# A minibinder against aminodeoxychorismate/anthranilate synthase component II

An isoleucine sits in a surface loop of the target, offering a branched hydrophobic side chain to lean against and a backbone that can form hydrogen bonds. The target is aminodeoxychorismate/anthranilate synthase component II from Flavobacteriales, and its partner is a 67-residue minibinder. All structures and outcomes here are computed predictions, untested by experiment.

Target sequence: MQQILLIDNFDSFTYNVKHYLTSLGAQVQVVRNNVEILNLSDYDKIVLSPGPGLPADAGRMMSLIREIGGEIPVLGICLGMQAISVHLGGEIFNQENVKHGVQESVSCGDSELFRGLPNEIEVGLYHSWAVKEHSNYSVTARSASGAIMAIENTEQKLYGVQFHPESIMTPNGMEILENFLRLR

Starting binder: QLTRAEKYMRRLGFSADQIKKFKEMIKNPDVDFEKPEDQQLLKKIGIPAAKAWIAYLAQLEEDSLNQ

Structure prediction before any mutation:
């Protein structure tokens, strides 16, 4: 049974993520982003929740990503993806078109997160901030307008999605979470 | 016509009858699928316990989107 640390960035749906991971057979410990993690070796994988605001204002999340140091696979959801981008030297920006409660189609690229999925999937979006391309990570999914929807750096075991796999607007979200749990 | 949450429940394997009974069950604001009483209700409806929390959260999200 995998031990998953789920960092709660004070998001109203963090426990949706917990319940989805639990239904896939994981044991999930939820910890707020302002709590120090003493024993990273207790966990097989880490999930960073959505949340309000910017990565720099999300408690200890940025320092946690640094402390992990590429030793443990990390999935960042929405705010969590933005944190991964910033950690890798990328930039985030405020979009002119806020995506809040919107369903869009995205093209899935070559990633283990999308194993067994259709080339295009529907996803739920609840964000105003987006990430830019950067040489330290690959873009693994895009919307039809070209917006970045997933990134990864497999050498550092960092995976991010801009959309919400925990949303009813993301029908393949459970499969994406399952694929994350299957990463070695 | 099915709502987004009901479509999601169908993807989880719920029949139309199970969706109807489950939605009646979760009108109780104190529902807790860790409790034996609620687990027995799920068994009577024929809903897998592992899916109950996900189905509940799908309905809560639907309700939120309609506000």
């Amino acid at each position: 049974m995998q031990q998953i640390l789920l960092i709660d960035n004070f998001d109203s749906f963090t426990y949706n993520v917990k319940h989805y991971l639990t239904s896939l057979g994981a044991q999930v410990q939820v910890v707020r982003n302002n709590v120090e993690i003493l024993n990273l070796s207790d966990y097989d994988k880490i999930v960073l929740s959505p949340g309000p605001g910017l990565p720099a204002d999300a408690g200890r999340m940025m320092s946690l990503i640094r402390e992990i140091g590429g030793e443990i696979p990390v999935l960042g959801i929405c705010l969590g993806m933005q944190a991964i981008s910033v950690h890798l030297g990328g930039e985030i920006f405020n979009q002119e078109n806020v995506k809040h409660g919107v369903q869009e189609s995205v093209s899935c690229g070559d990633s283990e997160l999308f194993r067994g999925l259709p080339n295009e999937i529907e996803v739920g979006l609840y964000h105003s901030w987006a990430v830019k391309e950067h040489s330290n990570y690959s873009v693994t999914a895009r919307s039809a307008s070209g917006a970045i929807m997933a990134i990864e750096n497999t050498e550092q075991k960092l995976y991010g999605v801009q959309f919400h796999p925990e949303s009813i607007m993301t029908p393949n979200g459970m499969e994406i979470l399952e694929n994350f749990l299957r990463l070695r | 016509q099915l709502t987004r949450a009901e479509k999601y429940m169908r993807r989880l394997g719920f029949s139309a009858d199970q969706i109807k009974k489950f939605k009646e069950m979760i009108k109780n604001p104190d529902v807790d699928f860790e409790k034996p009483e609620d687990q027995q209700l799920l068994k009577k409806i024929g809903i897998p316990a592992a899916k109950a929390w996900i189905a509940y959260l799908a309905q809560l999200e639907e309700d939120s989107l309609n506000q």

That isoleucine is Ile168, in a target loop that also holds Ser167, Met169 and Pro171. Nearby, a target helix presents Asn16, His19, Tyr20 and Ser23. The binder's helix 4 spans both features, while its helix 1 meets the loop. A script chooses the mutations, and each candidate is built on the running best and compared with it.

## The target loop and its neighbouring helix

The first candidate is R11Y+A58I. Binder Arg11, in helix 1, rests against target Pro171 and hydrogen-bonds to its backbone, while binder Ala58, in helix 4, grazes target Ile168. Here the pair sharply lowers predicted binding. The binder can no longer be placed reliably, so the contacts offer no explanation. Crowding is plausible, but either mutation could be responsible.

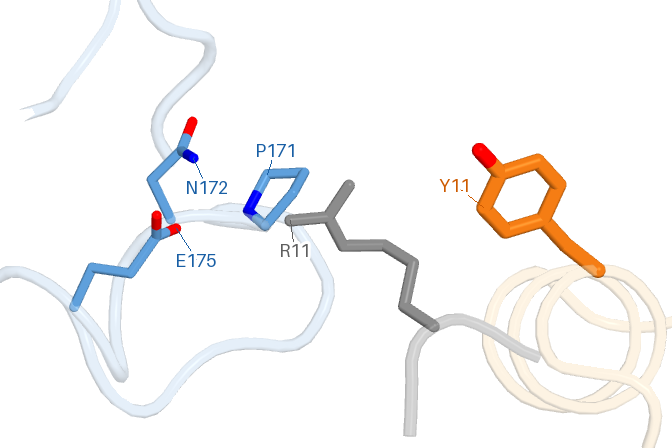
R11Y overlaid on the earlier pose near target Pro171, Asn172 and Glu175, with the old side chain gray, the new one orange and target residues blue. In every panel, a dashed line is a polar contact in that particular model; a bond that most other predictions lack is treated as absent in the text.

Next comes I54L+E61G, both in helix 4. Binder Ile54 lies against target Tyr20. Binder Glu61 nestles against target Ser167 and Ile168, hydrogen-bonding to Tyr126, Ser167 and the Ile168 backbone. In this binder, the pair greatly reduces modelled binding, and no dependable complex emerges. Glycine removes the carboxylate and tends to destabilize helices, which makes it the likelier cause, though the leucine is not tested separately.

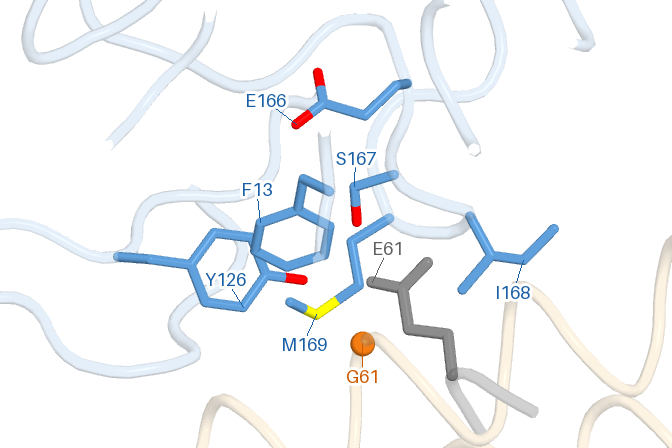
E61G beside target Tyr126, Ser167 and Ile168.

R11L+L57Q replaces the arginine that meets target Pro171, along with binder Leu57, which touches target Asn16 and His19. The predicted interaction loses much of its strength against the running best. The binding geometry becomes uncertain. Glutamine may cover the target helix less well than leucine, but its effect is entangled with that of R11L.

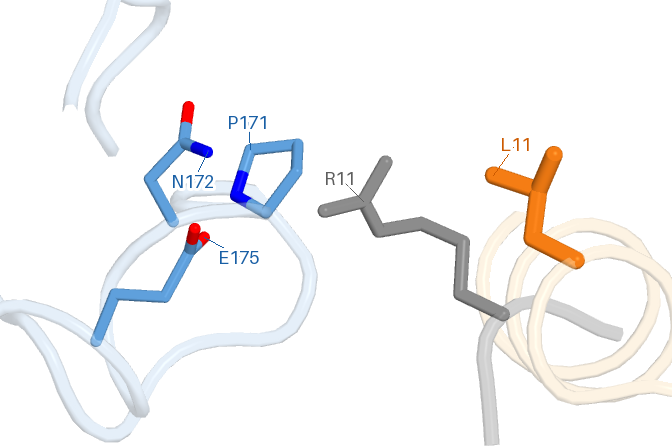
R11L overlaid on the earlier pose near target Pro171, Asn172 and Glu175.

L65F alters the far end of helix 4, where binder Leu65 contacts target Met169. The change hurts computed binding. With the complex poorly defined, there are no trustworthy new contacts to inspect, though a rigid ring may fit beside the methionine less easily than leucine does.

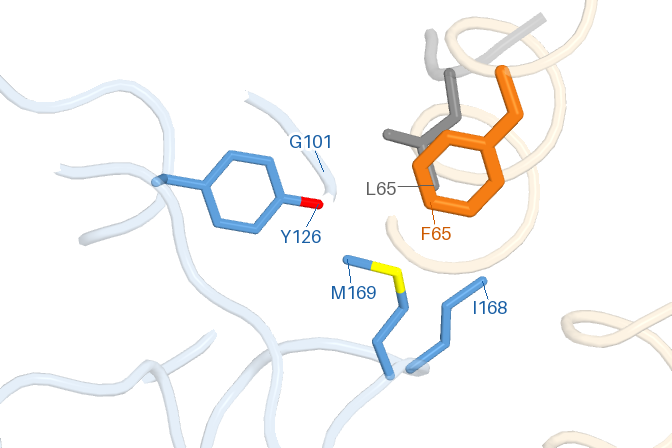
L65F near target Gly101, Tyr126, Ile168 and Met169.

I54M+E61R returns to the binder's isoleucine on target Tyr20 and its glutamate bonded to target Tyr126, Ser167 and Ile168. The pair is strongly unfavorable for predicted binding and leaves the binder without a convincing placement. Arginine is longer, opposite in charge and a hydrogen-bond donor, so it probably cannot stand in for the carboxylate. The methionine may also contribute.

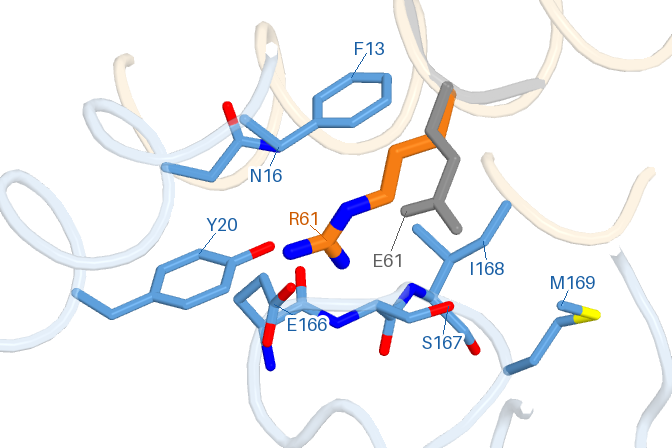
E61R overlaid on the earlier pose near target Phe13, Glu166, Ser167 and Ile168.

R11I changes only the binder arginine that bonds to the backbone of target Pro171. Here the mutation keeps predicted binding about steady, and it is not carried forward. Ile11 makes no lasting contact with the target, so the arginine's hydrogen bond appears dispensable. That shifts suspicion toward A58I and L57Q in the earlier pairs, although tyrosine and leucine at position 11 need not behave like isoleucine.

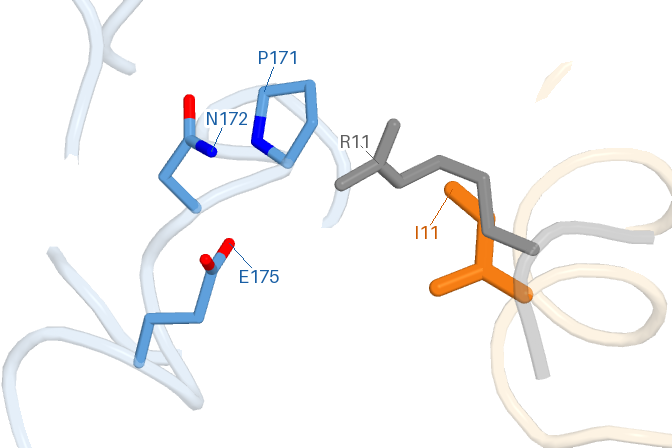
R11I near target Pro171, Asn172 and Glu175.

L65Y puts a phenol in place of the binder leucine touching target Met169. In this binder, it reduces modelled binding, and the starting design remains the running best. The docking arrangement is again unclear. Since phenylalanine also fares worse here, the ring's size or shape is a likelier problem than the hydroxyl.

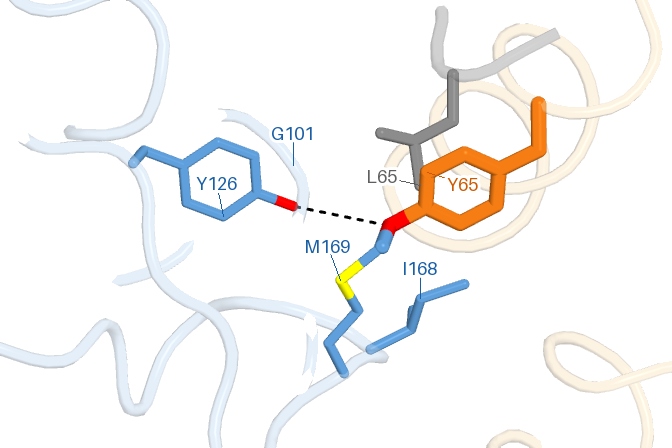
L65Y near target Gly101, Tyr126, Ile168 and Met169.

## From Ile168 across to His19

Y8F removes the hydroxyl from binder Tyr8, a helix 1 residue leaning on target Ile168. The predicted interaction gains strength over the running best, and Y8F is kept. Phe8 retains the Ile168 contact and also reaches target Tyr20. A wholly nonpolar ring probably sits more comfortably between these side chains, with no hydroxyl to strip of water.

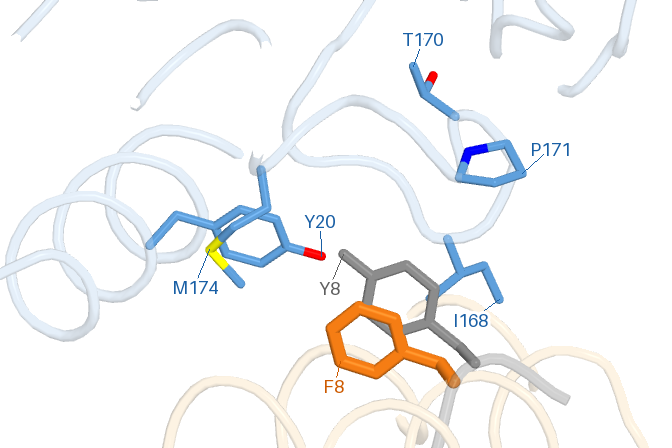
Y8F among target Tyr20, Ile168, Pro171 and Met174.

On that background comes I54K+E61N. Binder Ile54 now touches target His19 as well as Tyr20, and binder Glu61 retains its bonds to target Tyr126, Ser167 and Ile168. The double change badly hurts computed binding, and no reliable bound arrangement is found. Asparagine may be too short to make the glutamate's bonds, while lysine brings charge to a hydrophobic contact. Their shares cannot be separated.

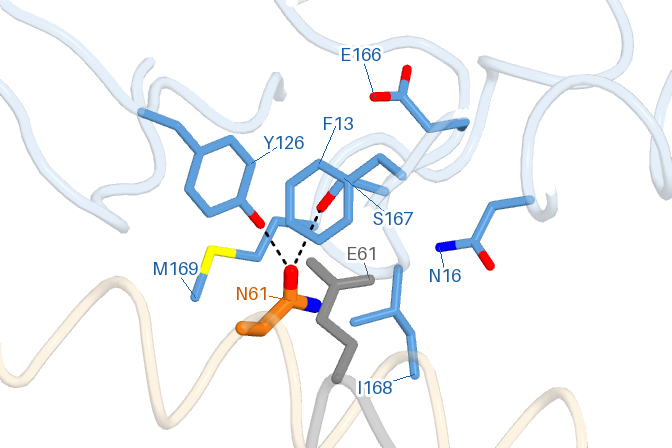
E61N near target Phe13, Tyr126, Ser167 and Ile168.

L57Y enlarges the binder leucine lying over target Asn16 and His19. It is strongly favorable for predicted binding and joins Y8F in the running best. Tyr57 keeps those neighbours and extends to target Phe13 and Tyr15, so its broad ring probably covers this aromatic-rich surface more fully. Elsewhere, binder Arg4 meets target Met169 and binder Glu61 settles against target Tyr126, while binder Phe8 loses touch with target Tyr20.

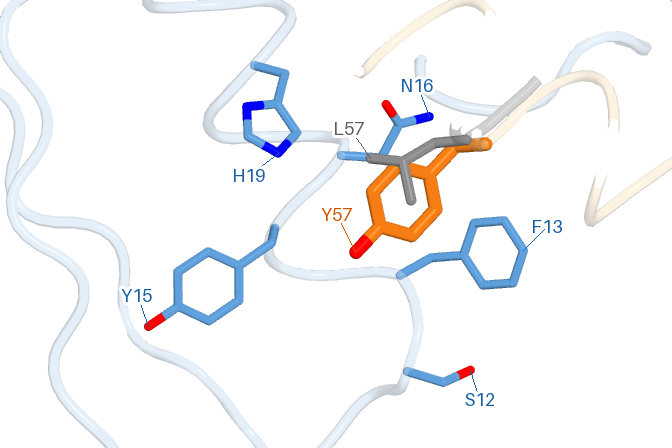
L57Y beside target Ser12, Phe13, Tyr15, Asn16 and His19.

A5M+A50E replaces two binder alanines. Ala5, in helix 1, has no persistent target partner, and Ala50, in helix 4, touches target Ser23. Here the pair raises predicted binding, and both mutations are carried forward.

Met5 reaches target Ile168, while Glu50 hydrogen-bonds to target His19 and lies along Thr22 and Ser23. Binder Glu62 also gains contact with Ile168, and binder Arg4 lets go of target Met169. Both substitutions make chemical sense, one adding hydrophobic cover and the other a polar partner for histidine, but neither can be credited alone.

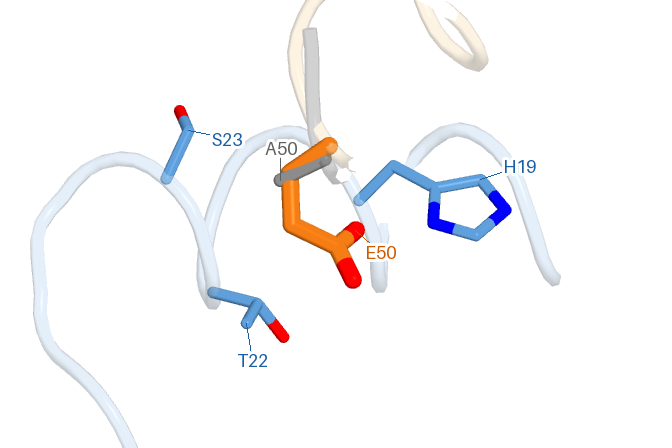
A50E beside target His19, Thr22 and Ser23.

## Binder helix 1 and the end of helix 4

K7R exchanges binder Lys7, which has no regular contact with the target, for another basic residue. In this binder, it does not appreciably alter modelled binding, and the lysine stays. Arg7 finds no lasting partner either, as one would expect of a conservative change outside the contact surface.

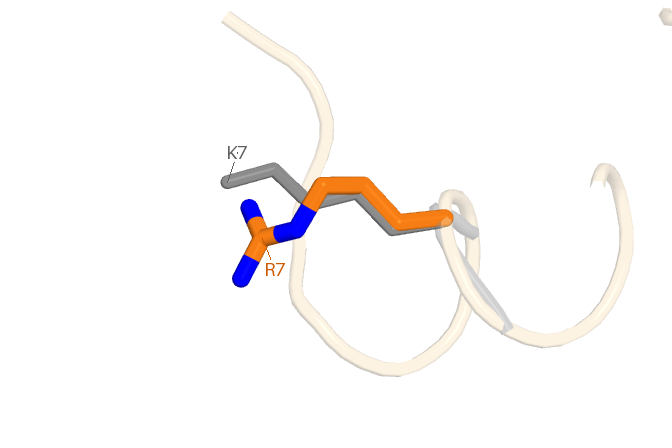
K7R, with no target residue close enough to be drawn.

F8I swaps the binder ring resting on target Ile168 for a branched aliphatic side chain. The predicted interaction loses strength against the running best. Ile8 still touches Ile168, but binder Met5 and Ala58 no longer do, and binder Glu50 loses its hydrogen bond to target His19. The ring may therefore help seat both helices, beyond making its own contact.

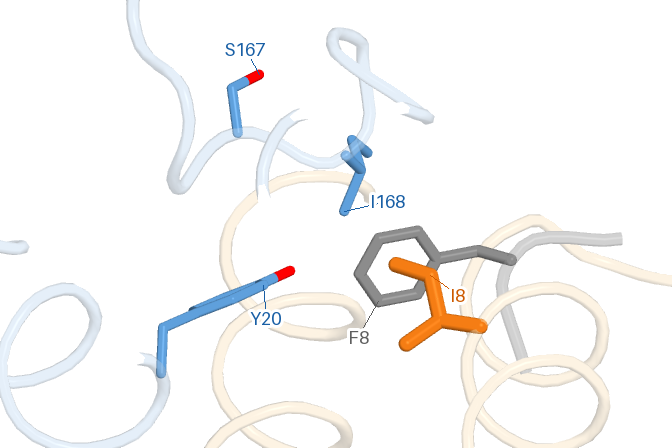
F8I near target Tyr20, Ser167 and Ile168.

L12V+L65V shortens two binder leucines: Leu12 brushes target Met174, and Leu65 now sits against target Gly101 and Met169. The change severely hurts computed binding. Val12 has no consistent target contact, and Val65 only skims target Gly101 and Tyr126. Binder Met5 also parts from target Ile168, and binder Arg11 no longer rests against target Pro171. Valine's shorter reach and poorer fit in helices could explain the loss, at either position or both.

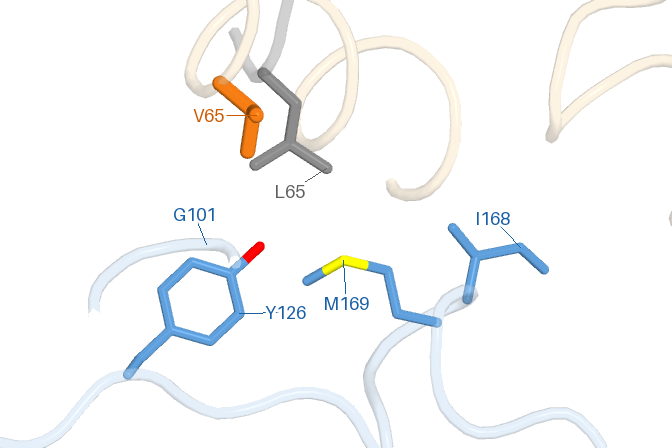
L65V near target Gly101, Tyr126, Ile168 and Met169.

R4E reverses the charge of binder Arg4, which now lies against target Ile168. It is unfavorable for predicted binding and is not kept. Glu4 maintains that contact, but binder Met5 and Glu62 lose theirs with the same isoleucine. The new charge may disturb how these side chains gather around the loop, although no lost salt bridge with the target explains it.

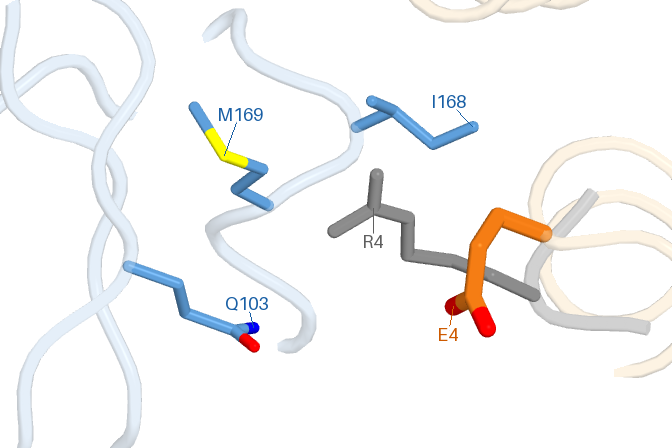
R4E near target Gln103, Ile168 and Met169.

## The interface as a whole

The best design overall is Y8F+L57Y+A5M+A50E. It is predicted to bind far better than the start, and its interface is modelled with confidence.

Final binder: QLTRMEKFMRRLGFSADQIKKFKEMIKNPDVDFEKPEDQQLLKKIGIPAEKAWIAYYAQLEEDSLNQ

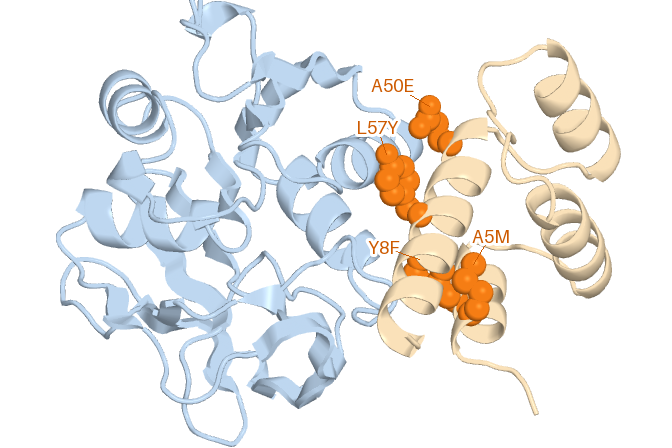
The final complex, with the target pale blue, the binder pale orange and side chains that differ from the start shown as orange spheres.

At the loop, the predictions favor surrounding target Ile168, here with binder Arg4, Met5, Phe8, Ala58, Glu61 and Glu62. Position 8 does better with phenylalanine than with tyrosine or isoleucine, and position 4 with arginine than with glutamate. Binder Glu61 supplies hydrogen bonds to target Tyr126, Ser167 and the Ile168 backbone. It is best kept together with binder Ile54, which covers target His19 and Tyr20, since every joint replacement fares far worse and neither is changed alone.

Along the target helix, the clearest predicted preference is for tyrosine at binder position 57, spanning target Phe13, Asn16 and His19. Binder Trp53 also touches His19 but is never varied. A hydrogen-bonding glutamate at binder position 50 is favored in combination with a hydrophobic methionine at 5.

At the margins, the predictions favor leucine at binder position 65, against target Gly101 and Met169. They argue against aromatic rings there, against shortening binder Leu12 and Leu65 together and, more tentatively, against isoleucine at 58 or glutamine at 57. Binder positions 7 and 11 appear more forgiving, each accepting its single substitution with little change in predicted binding.